# Side-chain variants of a minibinder against NADH-quinone oxidoreductase subunit C

Target, bacterial NADH-quinone oxidoreductase subunit C: MDMAINKLQAQFPDEIVDVYEFRGDATVTVKPEKLVEICEFLRDDPETSFRYLSSVSGVDYHPASPRFAATYHLYSHQNRNRIALKAFCANDDAPALPSVVSVWSTADWHEREAYDLVGIKFSGHPDLRRILTPPECEGYHPLRKDYPQEGY

Starting binder, 69 residues: SDKDELRRFLREDYEAQVRFYDEIYRRILRKFAGILSAAARREVGENYRARLRQEEEQYQAALREVARQ

Folding the sequences together gives this model.
């Protein structure tokens, strides 16, 4: 069991939905409401020290419900350890999660990317707008699974 | 060494991100081939290159942190 997983389970016992570990890689699914607090803990706790956010990836699980999730890939230089956090959006029709820009400033670009490609909104983001697609793509999110792959 | 393994991980992660952005770029151009103006196509390319530059900056910053340890 990863030390970071043990600390998360101890500190946030009511927030952990699932823990998956395969070949030393851990993914922890958490409830979205305390996502910022969980991220702050992982960054600031001296024994976890996850100061590097590698990416925020939006995922569309269509036709499953909850449909939308974001996966946060974290790295600790101190521990040479990585962990993924996953949080599902509560509302399939208006997918949203709290922004973690206050935790890692690089989340600014990563959250805009997930918004652009999948359509998840990030509450509290200072300037949430598309980053890859042009205005002509309004209403379209390239990585959503219920869109045709060819033609618009 | 531990530092060499970390540098390799960071490089592999960076290279995977570059491939991902290339795929997204091609998908946007293909999906919207019939409706994007020349100006809009240039904007997509500019956005793609800007994101690649930011990803490289993040990667280089991570490498500098390894060197400090």
């Amino acid at each position: 069991m990863d030390m970071a997983i043990n600390k998360l389970q101890a500190q946030f016992p009511d927030e952990i939905v699932d823990v998956y570990e395969f070949r030393g890689d851990a993914t922890v699914t958490v409830k979205p409401e305390k996502l910022v607090e969980i991220c702050e803990f992982l960054r600031d706790d001296p024994e976890t020290s996850f100061r590097y956010l590698s990416s925020v990836s939006g995922v569309d699980y269509h036709p499953a419900s909850p449909r939308f999730a974001a996966t946060y890939h974290l790295y600790s230089h101190q521990n040479r350890n990585r962990i993924a956090l996953k949080a599902f959006c509560a509302n399939d029709d208006a997918p949203a999660l709290p922004s973690v820009v206050s935790v890692w400033s690089t989340a600014d670009w990563h959250e805009r990317e997930a918004y652009d490609l999948v359509g998840i909104k990030f509450s509290g983001h200072p300037d949430l707008r598309r980053i890859l697609t042009p205005p002509e793509c309004e209403g379209y999110h390239p990585l959503r699974k219920d869109y045709p792959q060819e033609g618009y | 060494s531990d530092k060499d393994e970390l540098r390799r991980f960071l490089r592999e992660d960076y290279e995977a991100q570059v491939r991902f952005y290339d795929e997204i770029y091609r998908r946007i151009l293909r999906k919207f081939a019939g409706i994007l103006s020349a100006a809009a196509r240039r904007e997509v390319g500019e956005n793609y290159r800007a994101r690649l530059r930011q990803e490289e900056e993040q990667y280089q910053a991570a490498l500098r942190e390894v060197a400090r340890q």

The binder laid two helices across an extended site. At one end, the target's Y52, Y75 and H77 met the binder's terminal regions. In the middle, the target offered nonpolar surface at W109, L117, L132 and L143, alongside the polar S54, H110 and E113. At the other end, proline-rich target loops between T133 and Y152 received the binder's turn and the helix ends flanking it.

All structures and outcomes described here were predicted by computation, and none was measured. Each variant was compared with the working design, the best sequence up to that point.

## R27I

Replacing R27 in the binder's first helix with isoleucine was computed to be strongly favorable. The arginine had only grazed the target's P142 and L143, and the isoleucine merely brushed L143, so direct contact explained little. Nearby, however, binder K31 traded its contact with target Y140 for a hydrogen bond to the P142 backbone, while binder F32 and L36 gained contacts with target P142 and P134, respectively.

Removing a long, charged side chain may have let the target loop settle more closely against the binder. R27I was carried forward.

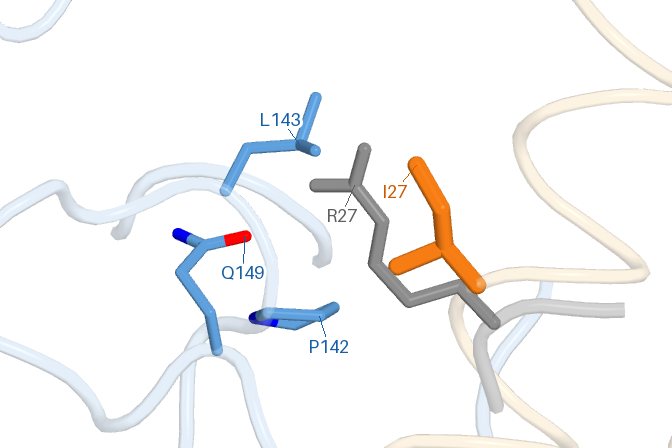
R27I beside target P142, L143 and Q149, with the old side chain in gray, the new one in orange and target residues in blue. Dashes in these pictures mark polar contacts in a single prediction; a bond that most other predictions lack is treated as absent in the text.

## F32W

Tryptophan in place of F32, at the end of the binder's first helix, scored far below the working design. Phenylalanine had nestled among the target's C137, Y140, P142 and Y152. Tryptophan kept the first three but lost Y152. Binder K31 also shifted its hydrogen bond from the backbone of target P142 to that of P148, and binder L36 lost target P134.

The larger double ring probably fitted poorly among these loops, disturbing contacts that had arrived with R27I. Phenylalanine was retained.

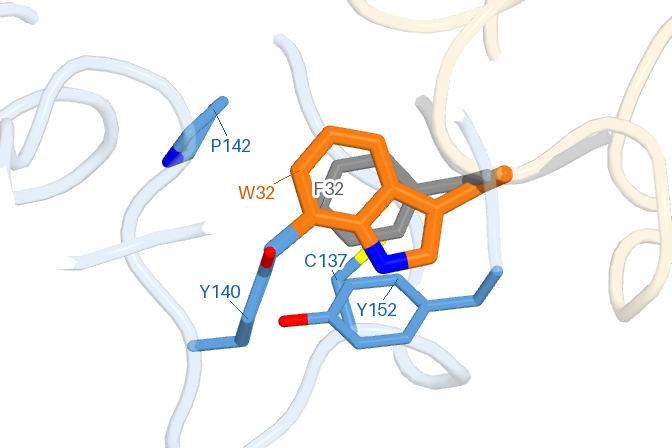
F32W with target C137, Y140, P142 and Y152.

## I24L

The I24L mutation, in the binder's first helix, was expected to reduce affinity. Isoleucine had rested against the target's L117 and L143, and leucine touched both while adding L132, so the contacts did not account for the loss. The two isomers branch at different carbons, and isoleucine's shape may have suited this leucine-lined patch better. I24 stayed.

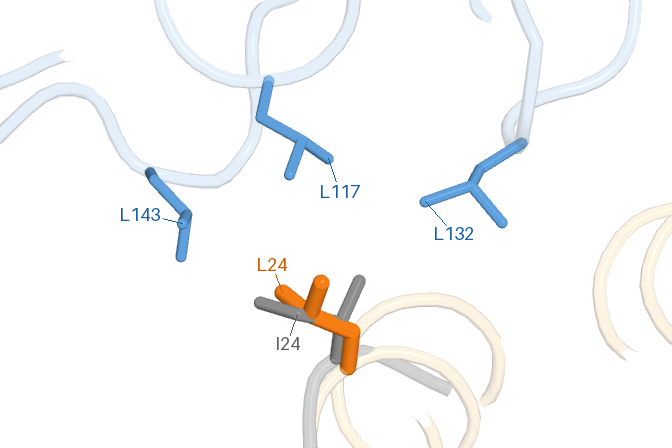
I24L with target L117, L132 and L143.

## R30L

Leucine at position 30, late in the binder's first helix, left predicted binding essentially unchanged. The arginine had donated a hydrogen bond to the backbone of target Q149, whereas leucine found no lasting partner. Elsewhere, binder A40 gained contact with target P134. A peripheral hydrogen bond competes with water and may have been worth little, or the new contact may have offset its loss. The mutation was not kept.

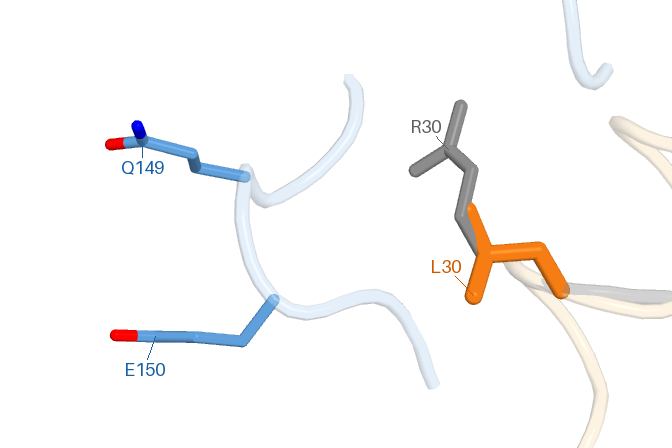
R30L near target Q149 and E150.

## G34D

G34D, in the loop joining the binder's helices, scored level with the working design. Glycine had made only glancing contact with the target's Y152, and aspartate held no consistent contact at all. The added carboxylate presumably faced solvent, where it had little effect. Glycine remained.

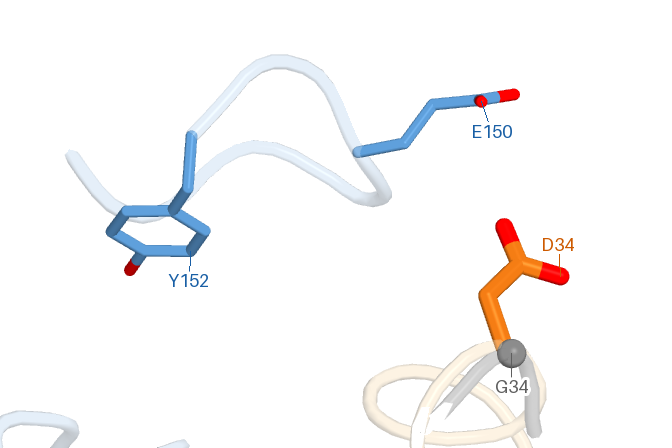
G34D near target E150 and Y152.

## E43R

Reversing the charge of E43, in the binder's second helix, was computed to be neutral. Glutamate had lain against the target's P134, close to the similarly charged E136. Arginine removed that pairing of negative charges, but formed no salt bridge and only skimmed P134. Relief of repulsion and loss of packing may have cancelled, or both may have been minor. The working design kept E43.

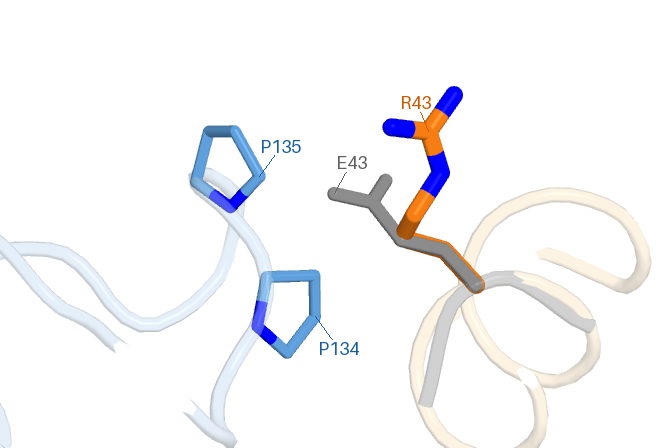
E43R beside target P134 and P135.

## D2W

With tryptophan replacing D2 at the start of its first helix, the binder performed about the same in silico. Aspartate had both touched the target's R80 and formed a salt bridge with it. Tryptophan preserved the contact without the charge pairing, and binder Q58 lost contact with target W109. An indole ring can interact favorably with arginine, which perhaps compensated for the salt bridge. D2W was not adopted.

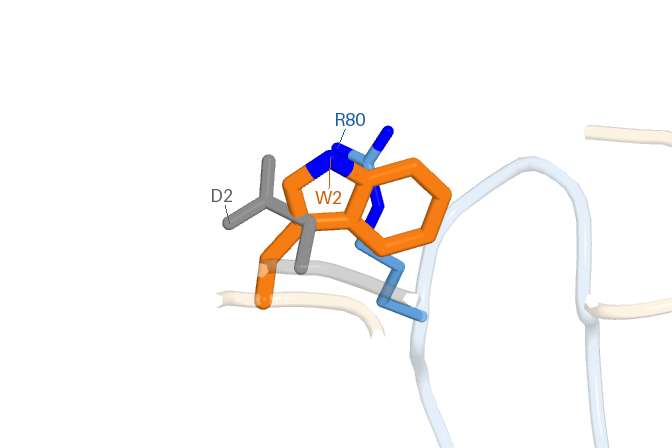
D2W beside target R80.

## F32Y

Tyrosine at binder position 32 underperformed phenylalanine in silico. The ring still met the target's C137, Y140 and P142, but exchanged Y152 for Y147. The added hydroxyl needs both room and a polar partner, and may have displaced the ring.

Tyrosine and tryptophan each enlarged the side chain, introduced a polar group and lost target Y152, and the bulkier tryptophan fared worse. Together they suggested a pocket closely matched to phenylalanine, which stayed in place.

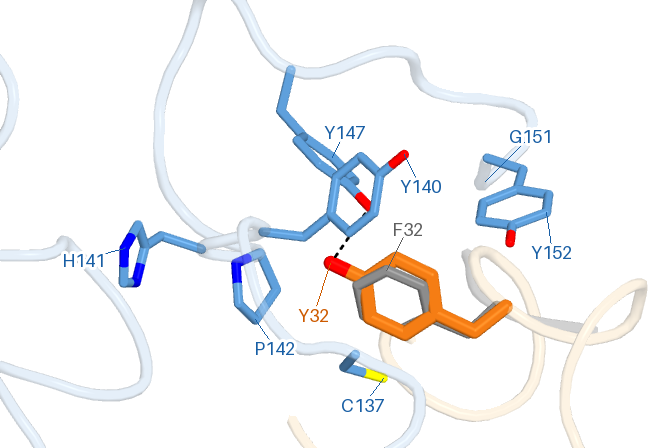
F32Y among target C137, Y140, H141, P142, Y147, G151 and Y152.

## L10Y

The variant with tyrosine for L10, in the binder's first helix, was expected to be a stronger binder. Leucine had scarcely reached the target's Y52 and H77. Tyrosine lay against Y52 and Y75 and formed a hydrogen bond with H77. Around it, binder E5 and L6 gained contact with target R80 and binder V66 with target H77, although binder F9 lost target R82.

Tyrosine plausibly suited this site because its ring could span the gap to the aromatic cluster while its hydroxyl found a partner in the histidine. L10Y joined R27I in the working design.

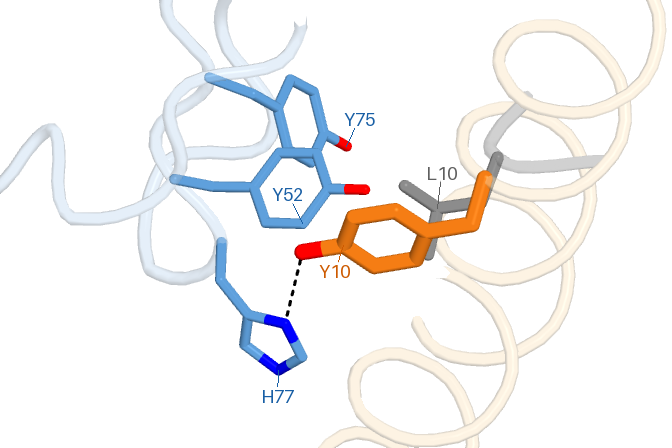
L10Y with target Y52, Y75 and H77.

## D13N

Exchanging D13 in the binder's first helix for asparagine made no appreciable difference to predicted affinity. Aspartate had formed a hydrogen bond with the target's S54, while asparagine lay only loosely against S54 and Y52. The bond may have done little more than repay the cost of drawing a charged group out of water. Aspartate was retained.

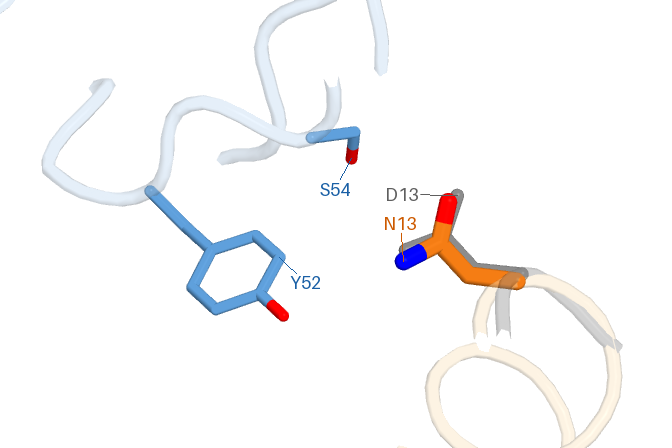
D13N beside target Y52 and S54.

## Q54M

Q54M, in the binder's second helix, scored on a par with the working design. Glutamine had leaned on the target's W109, and methionine reached both W109 and I131. Binder R51 also gained a hydrogen bond to target H110. Although a flexible nonpolar side chain was chemically compatible with this surface, the added contacts brought no clear computed benefit, and Q54 stayed.

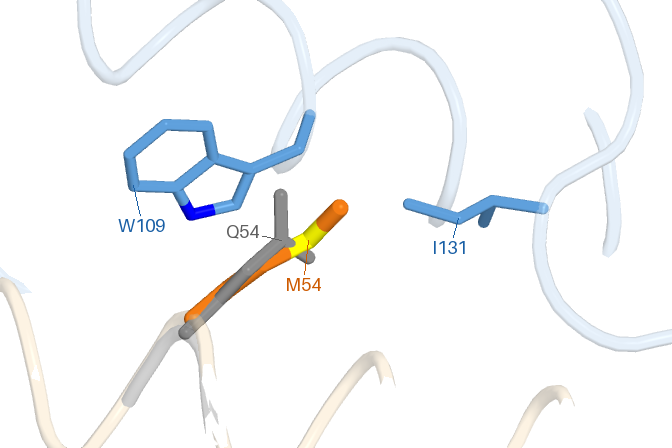
Q54M with target W109 and I131.

## Q69S

Shortening the binder's last residue from glutamine to serine was expected to leave affinity much as it was. Glutamine had rested on the target's H77, which serine could hardly reach. Chain ends are often mobile, so the original contact probably contributed little. The mutation was set aside.

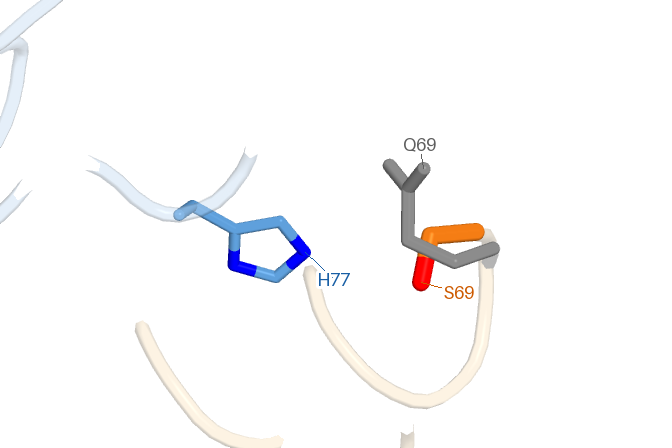
Q69S near target H77.

## E65Q

Glutamine in place of E65, near the end of the binder's second helix, was computed to be neither favorable nor unfavorable. Both side chains lay against the target's H77. Binder F9 gained contact with target Y52, and binder Q69 gained a hydrogen bond to H77, without evident effect. The negative charge therefore seemed dispensable, but the working design kept E65.

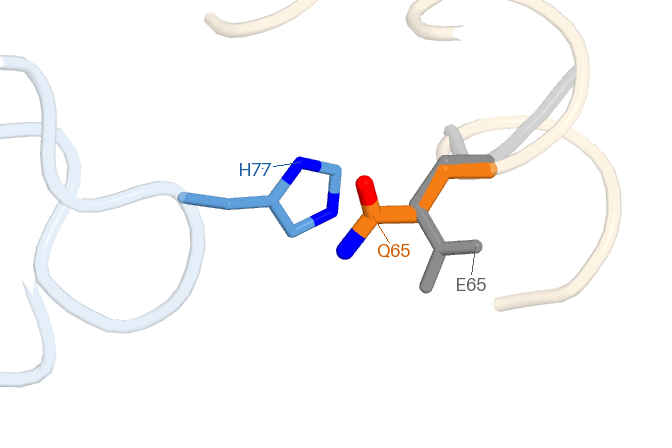
E65Q beside target H77.

## V66L

At the next position along the binder's second helix, V66L scored below the working design. Valine had sat against the target's H77, but leucine, despite its greater length, made no persistent target contact. Binder E5 also lost its contact and salt bridge with target R80, and the distant binder K31 lost target Y147.

The larger side chain may have failed to fit beside the histidine and altered how the binder sat on the target. Valine was kept.

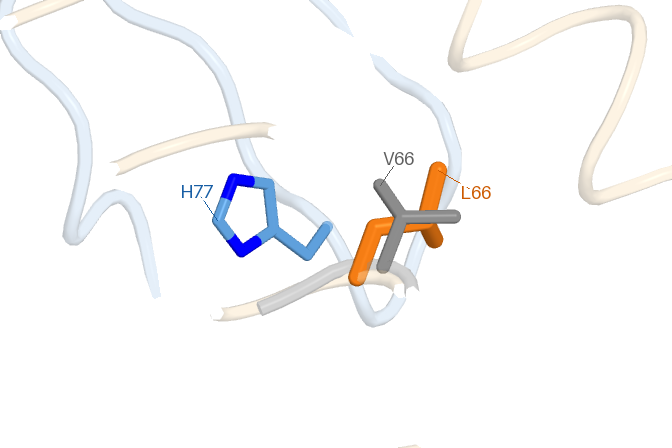
V66L near target H77.

## Y48K

Lysine for Y48, in the binder's second helix, roughly matched the working design in silico. Both residues made only marginal contact with the target's L132, and binder F32 lost a contact with target Y147 at no apparent cost. Tolerance of such different chemistry suggested that position 48 had little role in recognition. Y48 remained.

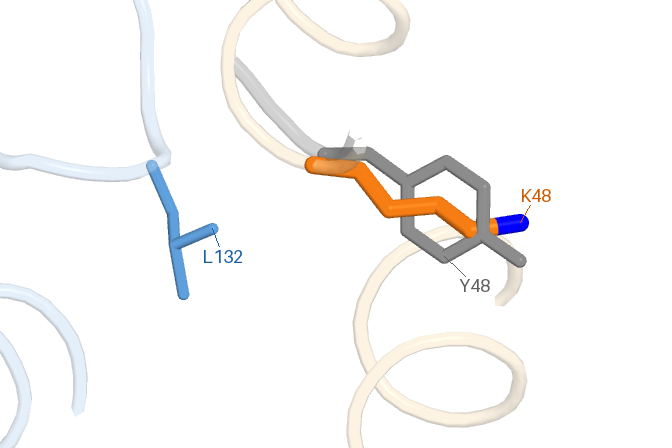
Y48K near target L132.

## Y21L

Replacing Y21 in the binder's first helix with leucine was expected to enhance affinity. Tyrosine had pressed against the target's E113 and L132 and formed a hydrogen bond with E113. Leucine gave up that bond and touched both residues only lightly, while binder R51 gained a hydrogen bond to target H110.

That new bond was unlikely to be the whole explanation, since it had also appeared with the neutral Q54M. The bulky tyrosine may have crowded the region where binder R51 paired with target E113, but the contacts did not establish this. Y21L was carried forward.

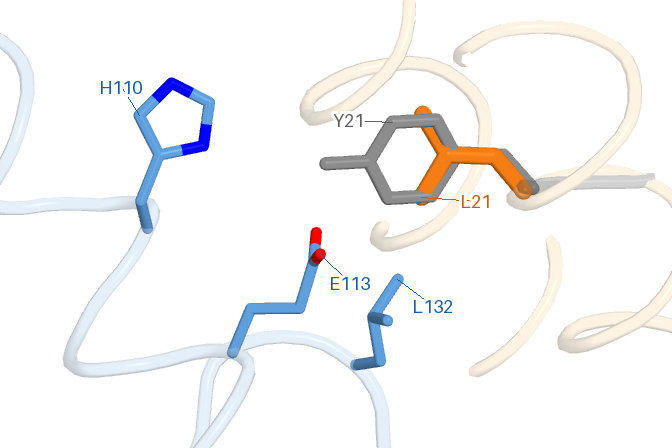
Y21L with target H110, E113 and L132.

## The final design: L10Y, Y21L and R27I

The best design in the series combined L10Y, Y21L and R27I. It scored far above the starting binder, and its interface was predicted with confidence.

Final sequence: SDKDELRRFYREDYEAQVRFLDEIYRIILRKFAGILSAAARREVGENYRARLRQEEEQYQAALREVARQ

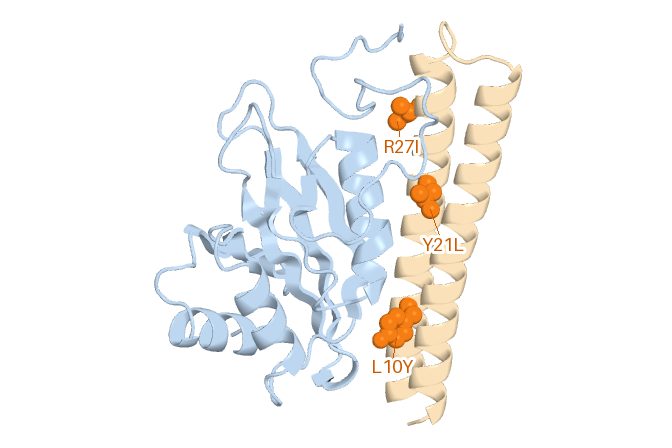
The whole final complex, with the target in pale blue, the binder in pale orange and the side chains changed by L10Y, Y21L and R27I as orange spheres.

## What the target wanted from a binder

The predictions favored tyrosine at binder position 10, engaging the target's Y52, Y75 and H77, with a compact valine at 66. In the middle, they favored isoleucine at 24 against target L117 and L143, and leucine over tyrosine at 21. At the target's loops, they preferred isoleucine to arginine at 27 and an unsubstituted phenyl ring at 32. Binder N47, R51 and Q58 supplied modelled polar links to the target's backbone and to Y52, H110 and E113, although these binder positions were never varied.

The substitutions tried at binder positions 2, 13, 30, 34, 43, 48, 54, 65 and 69 made little computed difference, even when they altered charge or removed a hydrogen bond. The changes to avoid, according to the predictions, were seemingly conservative ones at closely fitted positions: tryptophan or tyrosine at 32, and leucine at 24 or 66.